# Fitting a minibinder to excinuclease ABC subunit C

A protein surface that mixes oily side chains with charged ones poses a double problem: a binder must cover the nonpolar parts without stranding polar groups away from both water and a partner. The site considered here is such a surface, on excinuclease ABC subunit C from Cytophagales, and the sequence may represent a single domain. All structures and binding outcomes below are computer predictions, not measurements.

Target sequence: MISYVYIIESESSGKWYYGFTEDLDQRIKDHQSNRSKYTRFKGPWKLIFKREFLDKTGALRFEKHLKTIRNKEFIKEKFKDYFIFH

Starting binder, 94 residues: SEEEEAEKLKYESFSIVFDILDVSDKVIVAIGFVKKNVKEYFKRADKLANKSDKINEKLVKEKLSKKQYKELKKELKEIKKKLEELLKEVKKSQ

Predicted complex (target, then binder):
Amino acid sequence: MISYVYIIESESSGKWYYGFTEDLDQRIKDHQSNRSKYTRFKGPWKLIFKREFLDKTGALRFEKHLKTIRNKEFIKEKFKDYFIFH
Amino acid sequence: SEEEEAEKLKYESFSIVFDILDVSDKVIVAIGFVKKNVKEYFKRADKLANKSDKINEKLVKEKLSKKQYKELKKELKEIKKKLEELLKEVKKSQ
């Protein structure tokens, strides 16, 4: 089963939320519909980063390190190929 | 300045930590095709990844000197090299 680490950006505040999921489409719908505790009422949200993982443990480790570092410029430069332009 | 150089070394070290995660993932996948020494390979890979995680925690939580960042960066390069060597060893065992 494919795992995803993703970043959504609030269009109102520019803040980033880092997440992990095994169903990205459904998780993004949940964020947009205010069905997620930490992101409800802070949208609209846009998906700006997506990276696939074959191993759930690897995905969770990657997400943890992203959350720990949280430097936007570093993440954009290091992982630019996974960013999504709209 | 000395602070700008230390900051560069800090983020160069973070970059190596992410490289280590990538190599560790490759080792784990490769072990899946090995018949012998599976538990030993996992233990060796896990030890190296955990050592990297501990260094990352120090990089995040502490304000360090330029010299200290250079030493941690060097340790991370050694961990990465050991994981790359382990990957080659595991692939030969397949």
């Amino acid at each position: 089963m494919i795992s995803y680490v993703y970043i959504i950006e609030s269009e109102s505040s520019g803040k980033w939320y880092y997440g992990f999921t095994e169903d990205l489409d459904q998780r993004i719908k949940d964020h947009q519909s205010n069905r997620s505790k930490y992101t409800r009422f802070k949208g609209p949200w846009k998906l700006i980063f997506k990276r696939e993982f074959l191993d759930k443990t690897g995905a969770l480790r990657f997400e943890k390190h992203l959350k720990t570092i949280r430097n936007k410029e570093f993440i954009k430069e290091k992982f630019k190929d996974y960013f999504i332009f709209h | 300045s000395e602070e700008e150089e230390a900051e560069k070394l800090k983020y160069e070290s973070f970059s190596i930590v992410f490289d280590i995660l990538d190599v560790s993932d490759k080792v784990i996948v490769a072990i899946g095709f090995v018949k012998k020494n599976v538990k030993e390979y996992f233990k060796r890979a896990d030890k190296l990844a955990n050592k990297s995680d501990k260094i990352n925690e120090k990089l995040v939580k502490e304000k360090l000197s330029k010299k200290q960042y250079k030493e941690l960066k060097k340790e991370l390069k050694e961990i990465k090299k050991k994981l790359e060597e382990l990957l080659k060893e595991v692939k030969k065992s397949q």

The binder meets the target with two helices. Each variant is built from, and compared with, the best design so far, called the reference.

## 1. N50E

The predicted effect of N50E on binding, judged against the reference, is a reduction. Asn50, on the binder's second helix, hydrogen-bonds to the target's Arg61. Glutamate might seem a natural partner for arginine, but it makes no lasting contact, perhaps because its extra length misplaces the carboxylate.

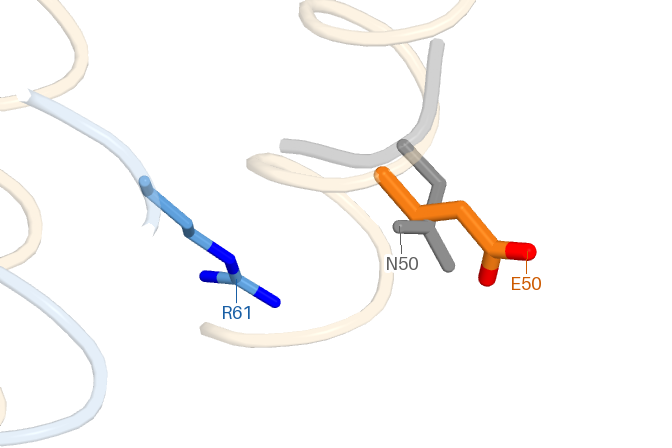
N50E beside the target's Arg61, with the old side chain gray, the new one orange and target residues blue. In every panel, a dashed line is a polar contact in that particular model; the text counts only contacts that most of the models share.

## 2. D22G

The D22G mutant should, by prediction, bind far less avidly than the reference. Asp22, on the first helix, forms a salt bridge with Arg51 on a target strand. Glycine loses that bridge and may also loosen the helix.

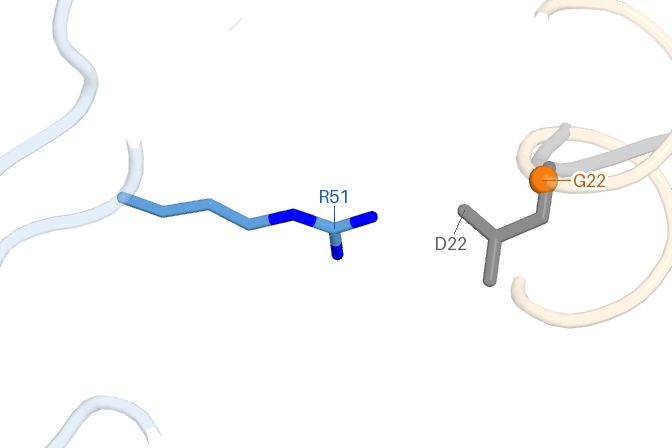
D22G with the target's Arg51.

## 3. F14L

Judged against the reference, F14L confers essentially no change in predicted binding. Phe14, on the first helix, rests against the target's Ile69 and Phe74, whereas leucine only grazes Phe74. The full ring is apparently dispensable, but with no gain, Phe14 stays.

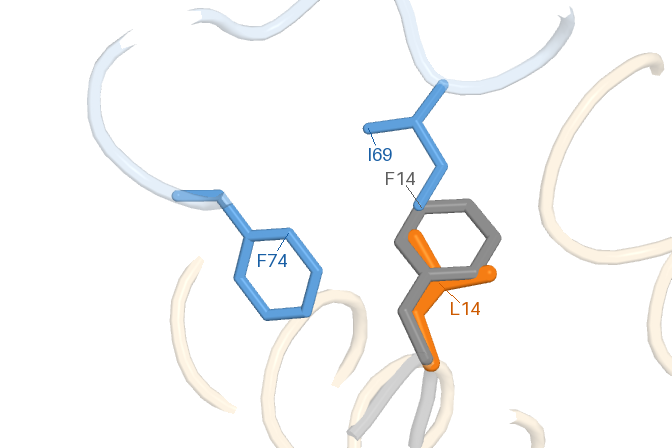
F14L with the target's Ile69 and Phe74.

## 4. D22S

With D22S, predicted binding goes down sharply. Serine, like glycine, finds no stable partner in place of the bridge to the target's Arg51. Since two different replacements fail alike, the lost carboxylate is a likelier cause than glycine's flexibility alone.

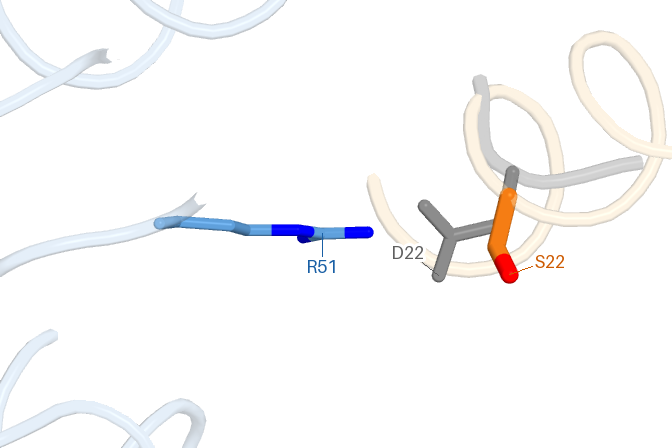
D22S with the target's Arg51.

## 5. D53S

The computed effect of D53S on binding is a large reduction. Asp53, on the second helix, forms a salt bridge with the target's Arg61 and a hydrogen bond with His65. Serine keeps neither, and the binder's Asn50 also lets go of Arg61, suggesting that these polar contacts support one another.

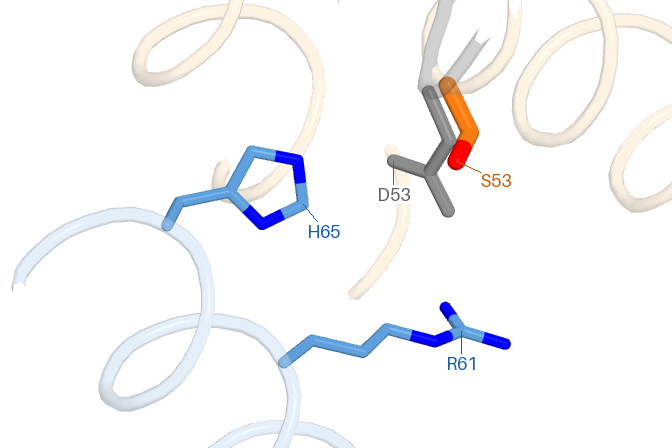
D53S with the target's Arg61 and His65.

## 6. F14Q, S24F and A49Q

The mutant carrying F14Q, S24F and A49Q is expected to bind much less avidly than the reference. Beforehand, Phe14 covers the target's Ile69 and Phe74, Ser24 on the first helix has no regular partner, and Ala49 on the second brushes Arg61. The variant has no reliably predicted placement, so its contacts cannot tell us which swap is responsible.

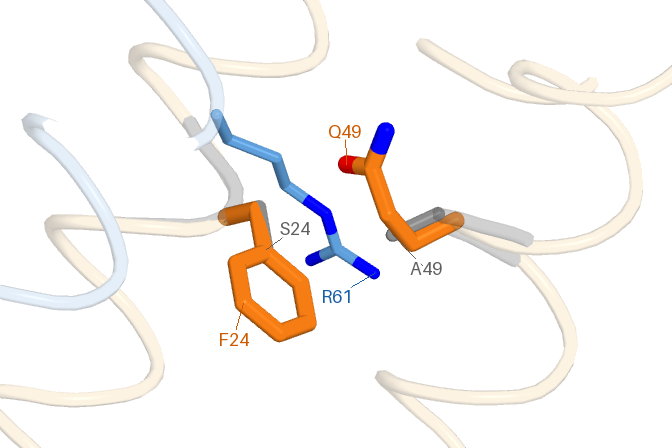
S24F and A49Q with the target's Arg61, the variant overlaid on the earlier design's pose.

## 7. Y11L, F14H and L21Y

Judged against the reference, Y11L, F14H and L21Y together confer greatly diminished binding in the model. All lie on the first helix. Tyr11 hydrogen-bonds to the target's Asn71 and leans on it and Phe74, Phe14 meets Ile69 and Phe74, and Leu21 lies against Arg61 and His65. The variant's position is uncertain. Lost hydrogen bonding, added polarity or added bulk could each contribute.

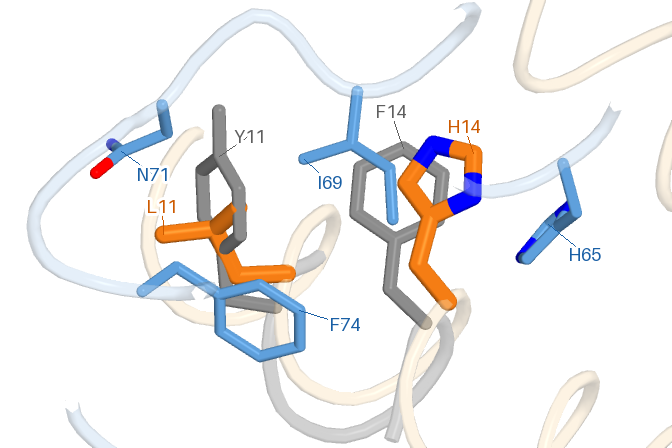
Y11L and F14H with the target's His65, Ile69, Asn71 and Phe74.

## 8. L21R

With L21R, computed binding drops steeply, and no dependable arrangement of the complex emerges. Leu21 offers an uncharged surface to the target's Arg61 and His65. Arginine would put a positive charge beside Arg61, so repulsion is a plausible cause.

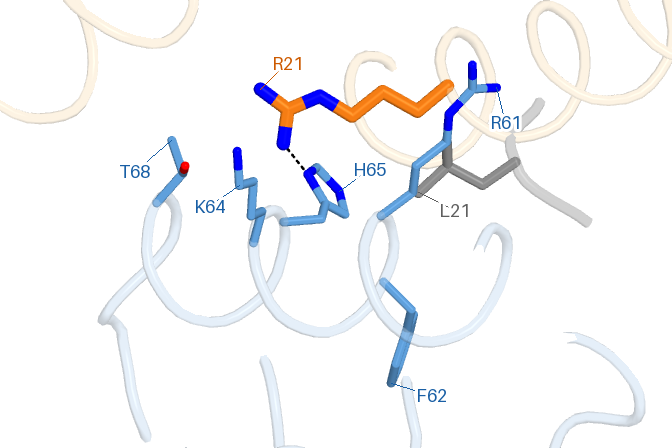
L21R with the target's Arg61, Phe62, Lys64, His65 and Thr68.

## 9. F18Y

The predicted effect of F18Y on binding is a large reduction. Phe18, on the first helix, nestles among the target's Phe62, His65, Leu66, Ile69, Phe74 and Phe79. Tyrosine adds only a hydroxyl, yet the variant cannot be placed with confidence. This largely nonpolar pocket probably offers that group too little room or no partner.

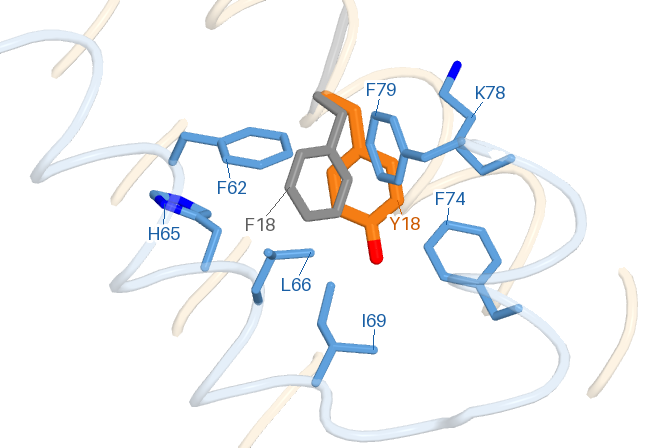
F18Y amid the target's Phe62, His65, Leu66, Ile69, Phe74, Lys78 and Phe79, the variant overlaid on the earlier design's pose.

## 10. N56F

The N56F mutant is predicted to bind more avidly than the reference. Asn56, on the second helix, touches only the target's His65. Phenylalanine keeps that contact and extends across Thr68 and Ile69, so burial of more nonpolar surface is the likely benefit. This variant becomes the reference.

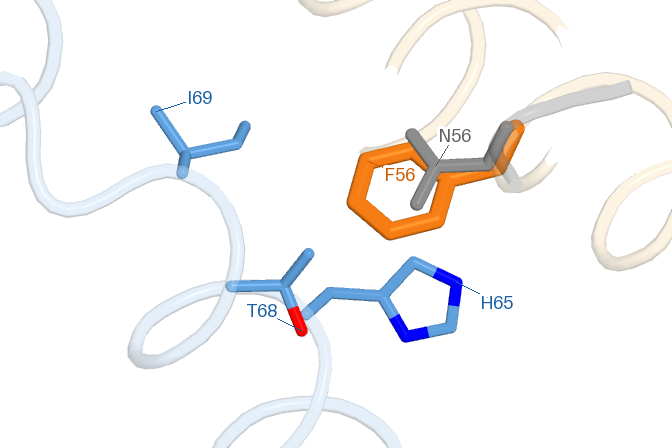
N56F with the target's His65, Thr68 and Ile69.

## 11. D25G

Judged against the new reference, D25G confers about the same predicted binding. Asp25, on the first helix, sits close to the like charge of the target's Asp55. Glycine removes that pairing but contributes no contact. Either the repulsion is mild or glycine's flexibility offsets the relief, and the swap is not kept.

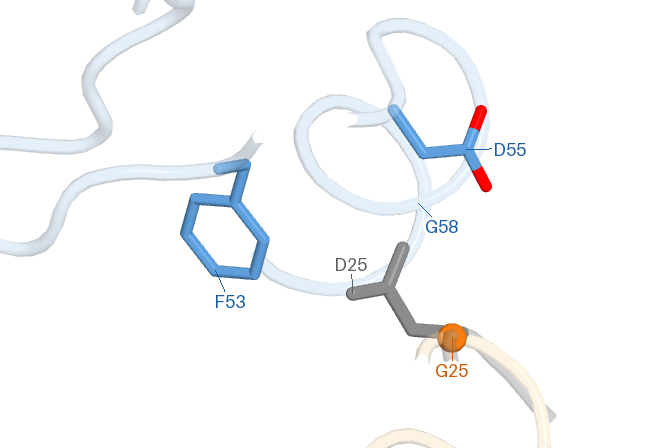
D25G with the target's Phe53, Asp55 and Gly58.

## 12. F18L, D25S and A45E

With F18L, D25S and A45E, predicted binding goes up. Leu18 stays in the pocket against the target's Phe62, Ile69, Phe74 and Phe79, giving up His65 and Leu66 while reaching Lys78. Ser25 replaces a like-charge pairing with a hydrogen bond to the target's Asp55. On the second helix, Glu45 forms a salt bridge with Arg61, where alanine had no steady contact.

Other binder residues adjust. Ser24 now hydrogen-bonds to Arg61, and Ile28 settles against Asp55 and Thr57, while Asn50 and Asp53 lose their bonds to Arg61. The arginine thus exchanges partners. No swap can be credited alone, and all three pass into the new reference.

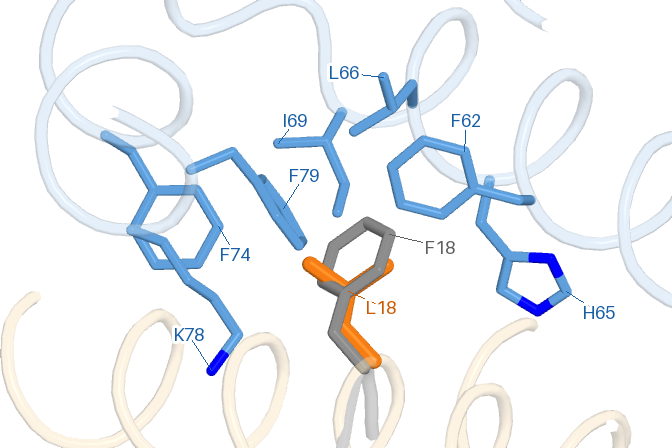
F18L amid the target's Phe62, His65, Leu66, Ile69, Phe74, Lys78 and Phe79.

## 13. F56R

The modelled effect of F56R on binding is a large reduction. Phe56 spans the target's His65, Thr68 and Ile69, whereas the arginine variant has no trustworthy placement. A flexible, charged side chain is probably a poor cover for this patch, particularly with the target's Lys64 nearby.

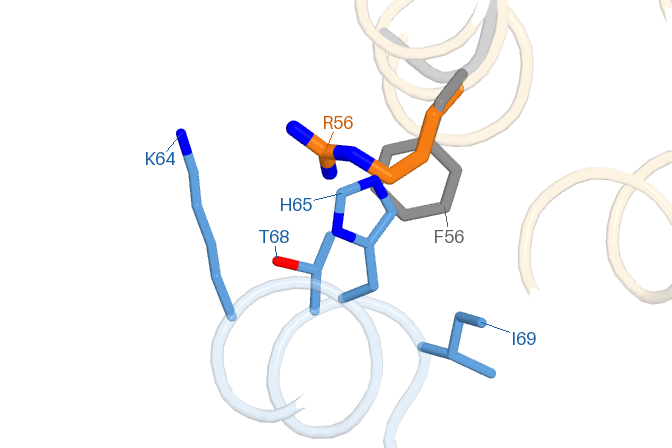
F56R with the target's Lys64, His65, Thr68 and Ile69, the variant overlaid on the earlier design's pose.

## 14. D19E, S25T and E45Q

The mutant combining D19E, S25T and E45Q is expected to bind less avidly than the reference. Glu19, on the first helix, preserves aspartate's salt bridge to the target's Lys78. Thr25 loses the hydrogen bond to Asp55 and merely skims it and Gly58, while uncharged Gln45 keeps only a glancing contact with Arg61.

The binder's Ser24 also releases Arg61, Ile28 leaves Thr57, and Val29 leaves Asp55. These losses point toward positions 25 and 45, although neither swap is tested alone.

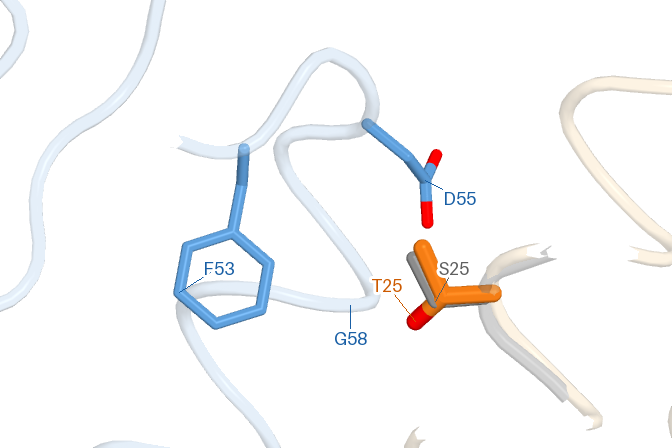
S25T with the target's Phe53, Asp55 and Gly58.

## 15. F56S

Judged against the reference, F56S confers much weaker predicted binding. The ring's contacts with the target's His65, Thr68 and Ile69 vanish, and serine only grazes Arg51, elsewhere on the site. This suggests that the binder shifts once the ring is gone.

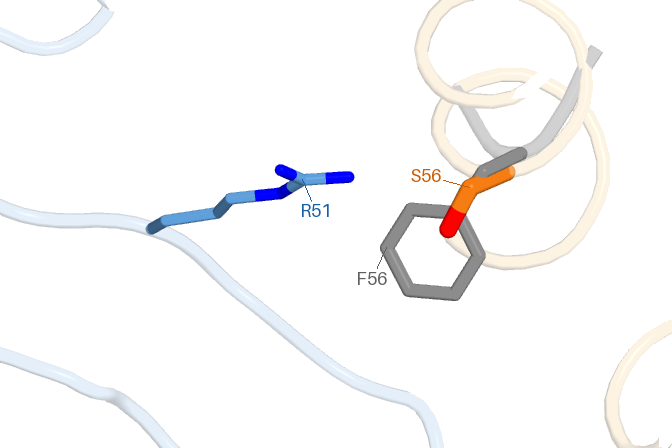
F56S with the target's Arg51, the old binder overlaid on the new pose.

## 16. S25D, I28F and F56Y

With S25D, I28F and F56Y, predicted binding falls a long way. In the reference, Ser25 hydrogen-bonds to the target's Asp55, Ile28 lies against Asp55 and Thr57, and Phe56 covers His65, Thr68 and Ile69. The swaps restore a like charge, enlarge a packed side chain and add a hydroxyl. No convincing placement emerges, so their effects cannot be separated.

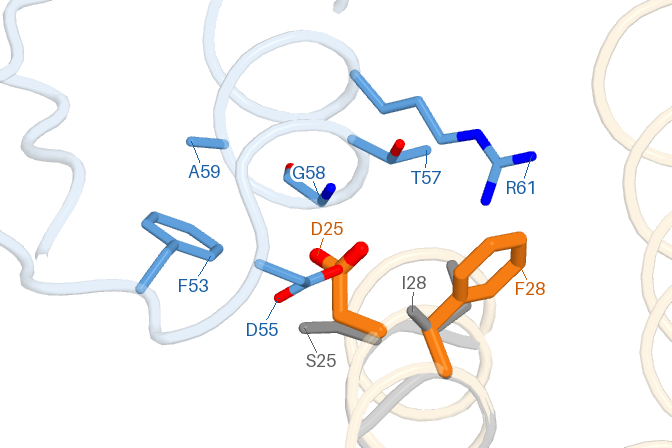
I28F and S25D with the target's Phe53, Asp55, Thr57, Gly58, Ala59 and Arg61, the variant overlaid on the earlier design's pose.

## What this target wants

The best design is variant 12, which carries F18L, D25S, A45E and N56F. It is predicted to bind far better than the starting design, with a confidently modelled interface.

Final binder: SEEEEAEKLKYESFSIVLDILDVSSKVIVAIGFVKKNVKEYFKREDKLANKSDKIFEKLVKEKLSKKQYKELKKELKEIKKKLEELLKEVKKSQ

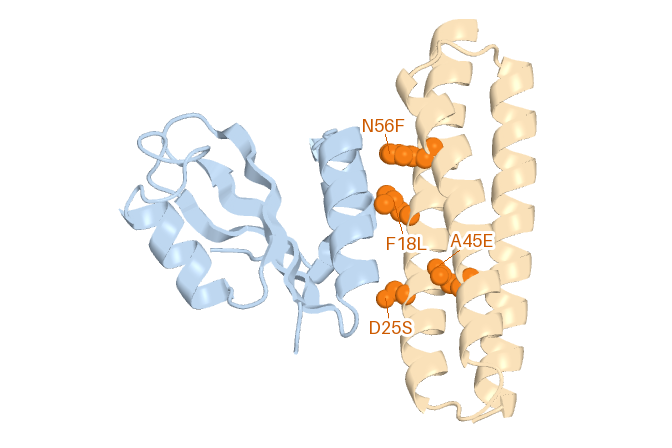
The whole final complex, with the target pale blue, the binder pale orange and side chains that differ from the start as orange spheres.

The predictions favor a nonpolar center. Binder position 18 suits leucine or phenylalanine in the pocket lined by the target's Phe62, Ile69, Phe74 and Phe79. Position 56 favors phenylalanine across His65, Thr68 and Ile69, and position 21 works with leucine against Arg61 and His65. Position 14 tolerates leucine as well as phenylalanine.

Around that center, the predictions favor well-placed polar partners, especially binder Asp22 for the target's Arg51 and binder Asp53 for His65. In the final model, the binder's Glu45, Asp46 and Ser24 engage Arg61, its Asp19 pairs with Lys78, and its Ser25 hydrogen-bonds to Asp55, although their individual contributions are untested.

The swaps to avoid, on these predictions, are tyrosine at 18, arginine at 21, arginine or serine at 56, and removal of the acid at 22 or 53. Opposite charge alone is not enough, as Glu50 illustrates: a side chain must also be positioned to meet its partner.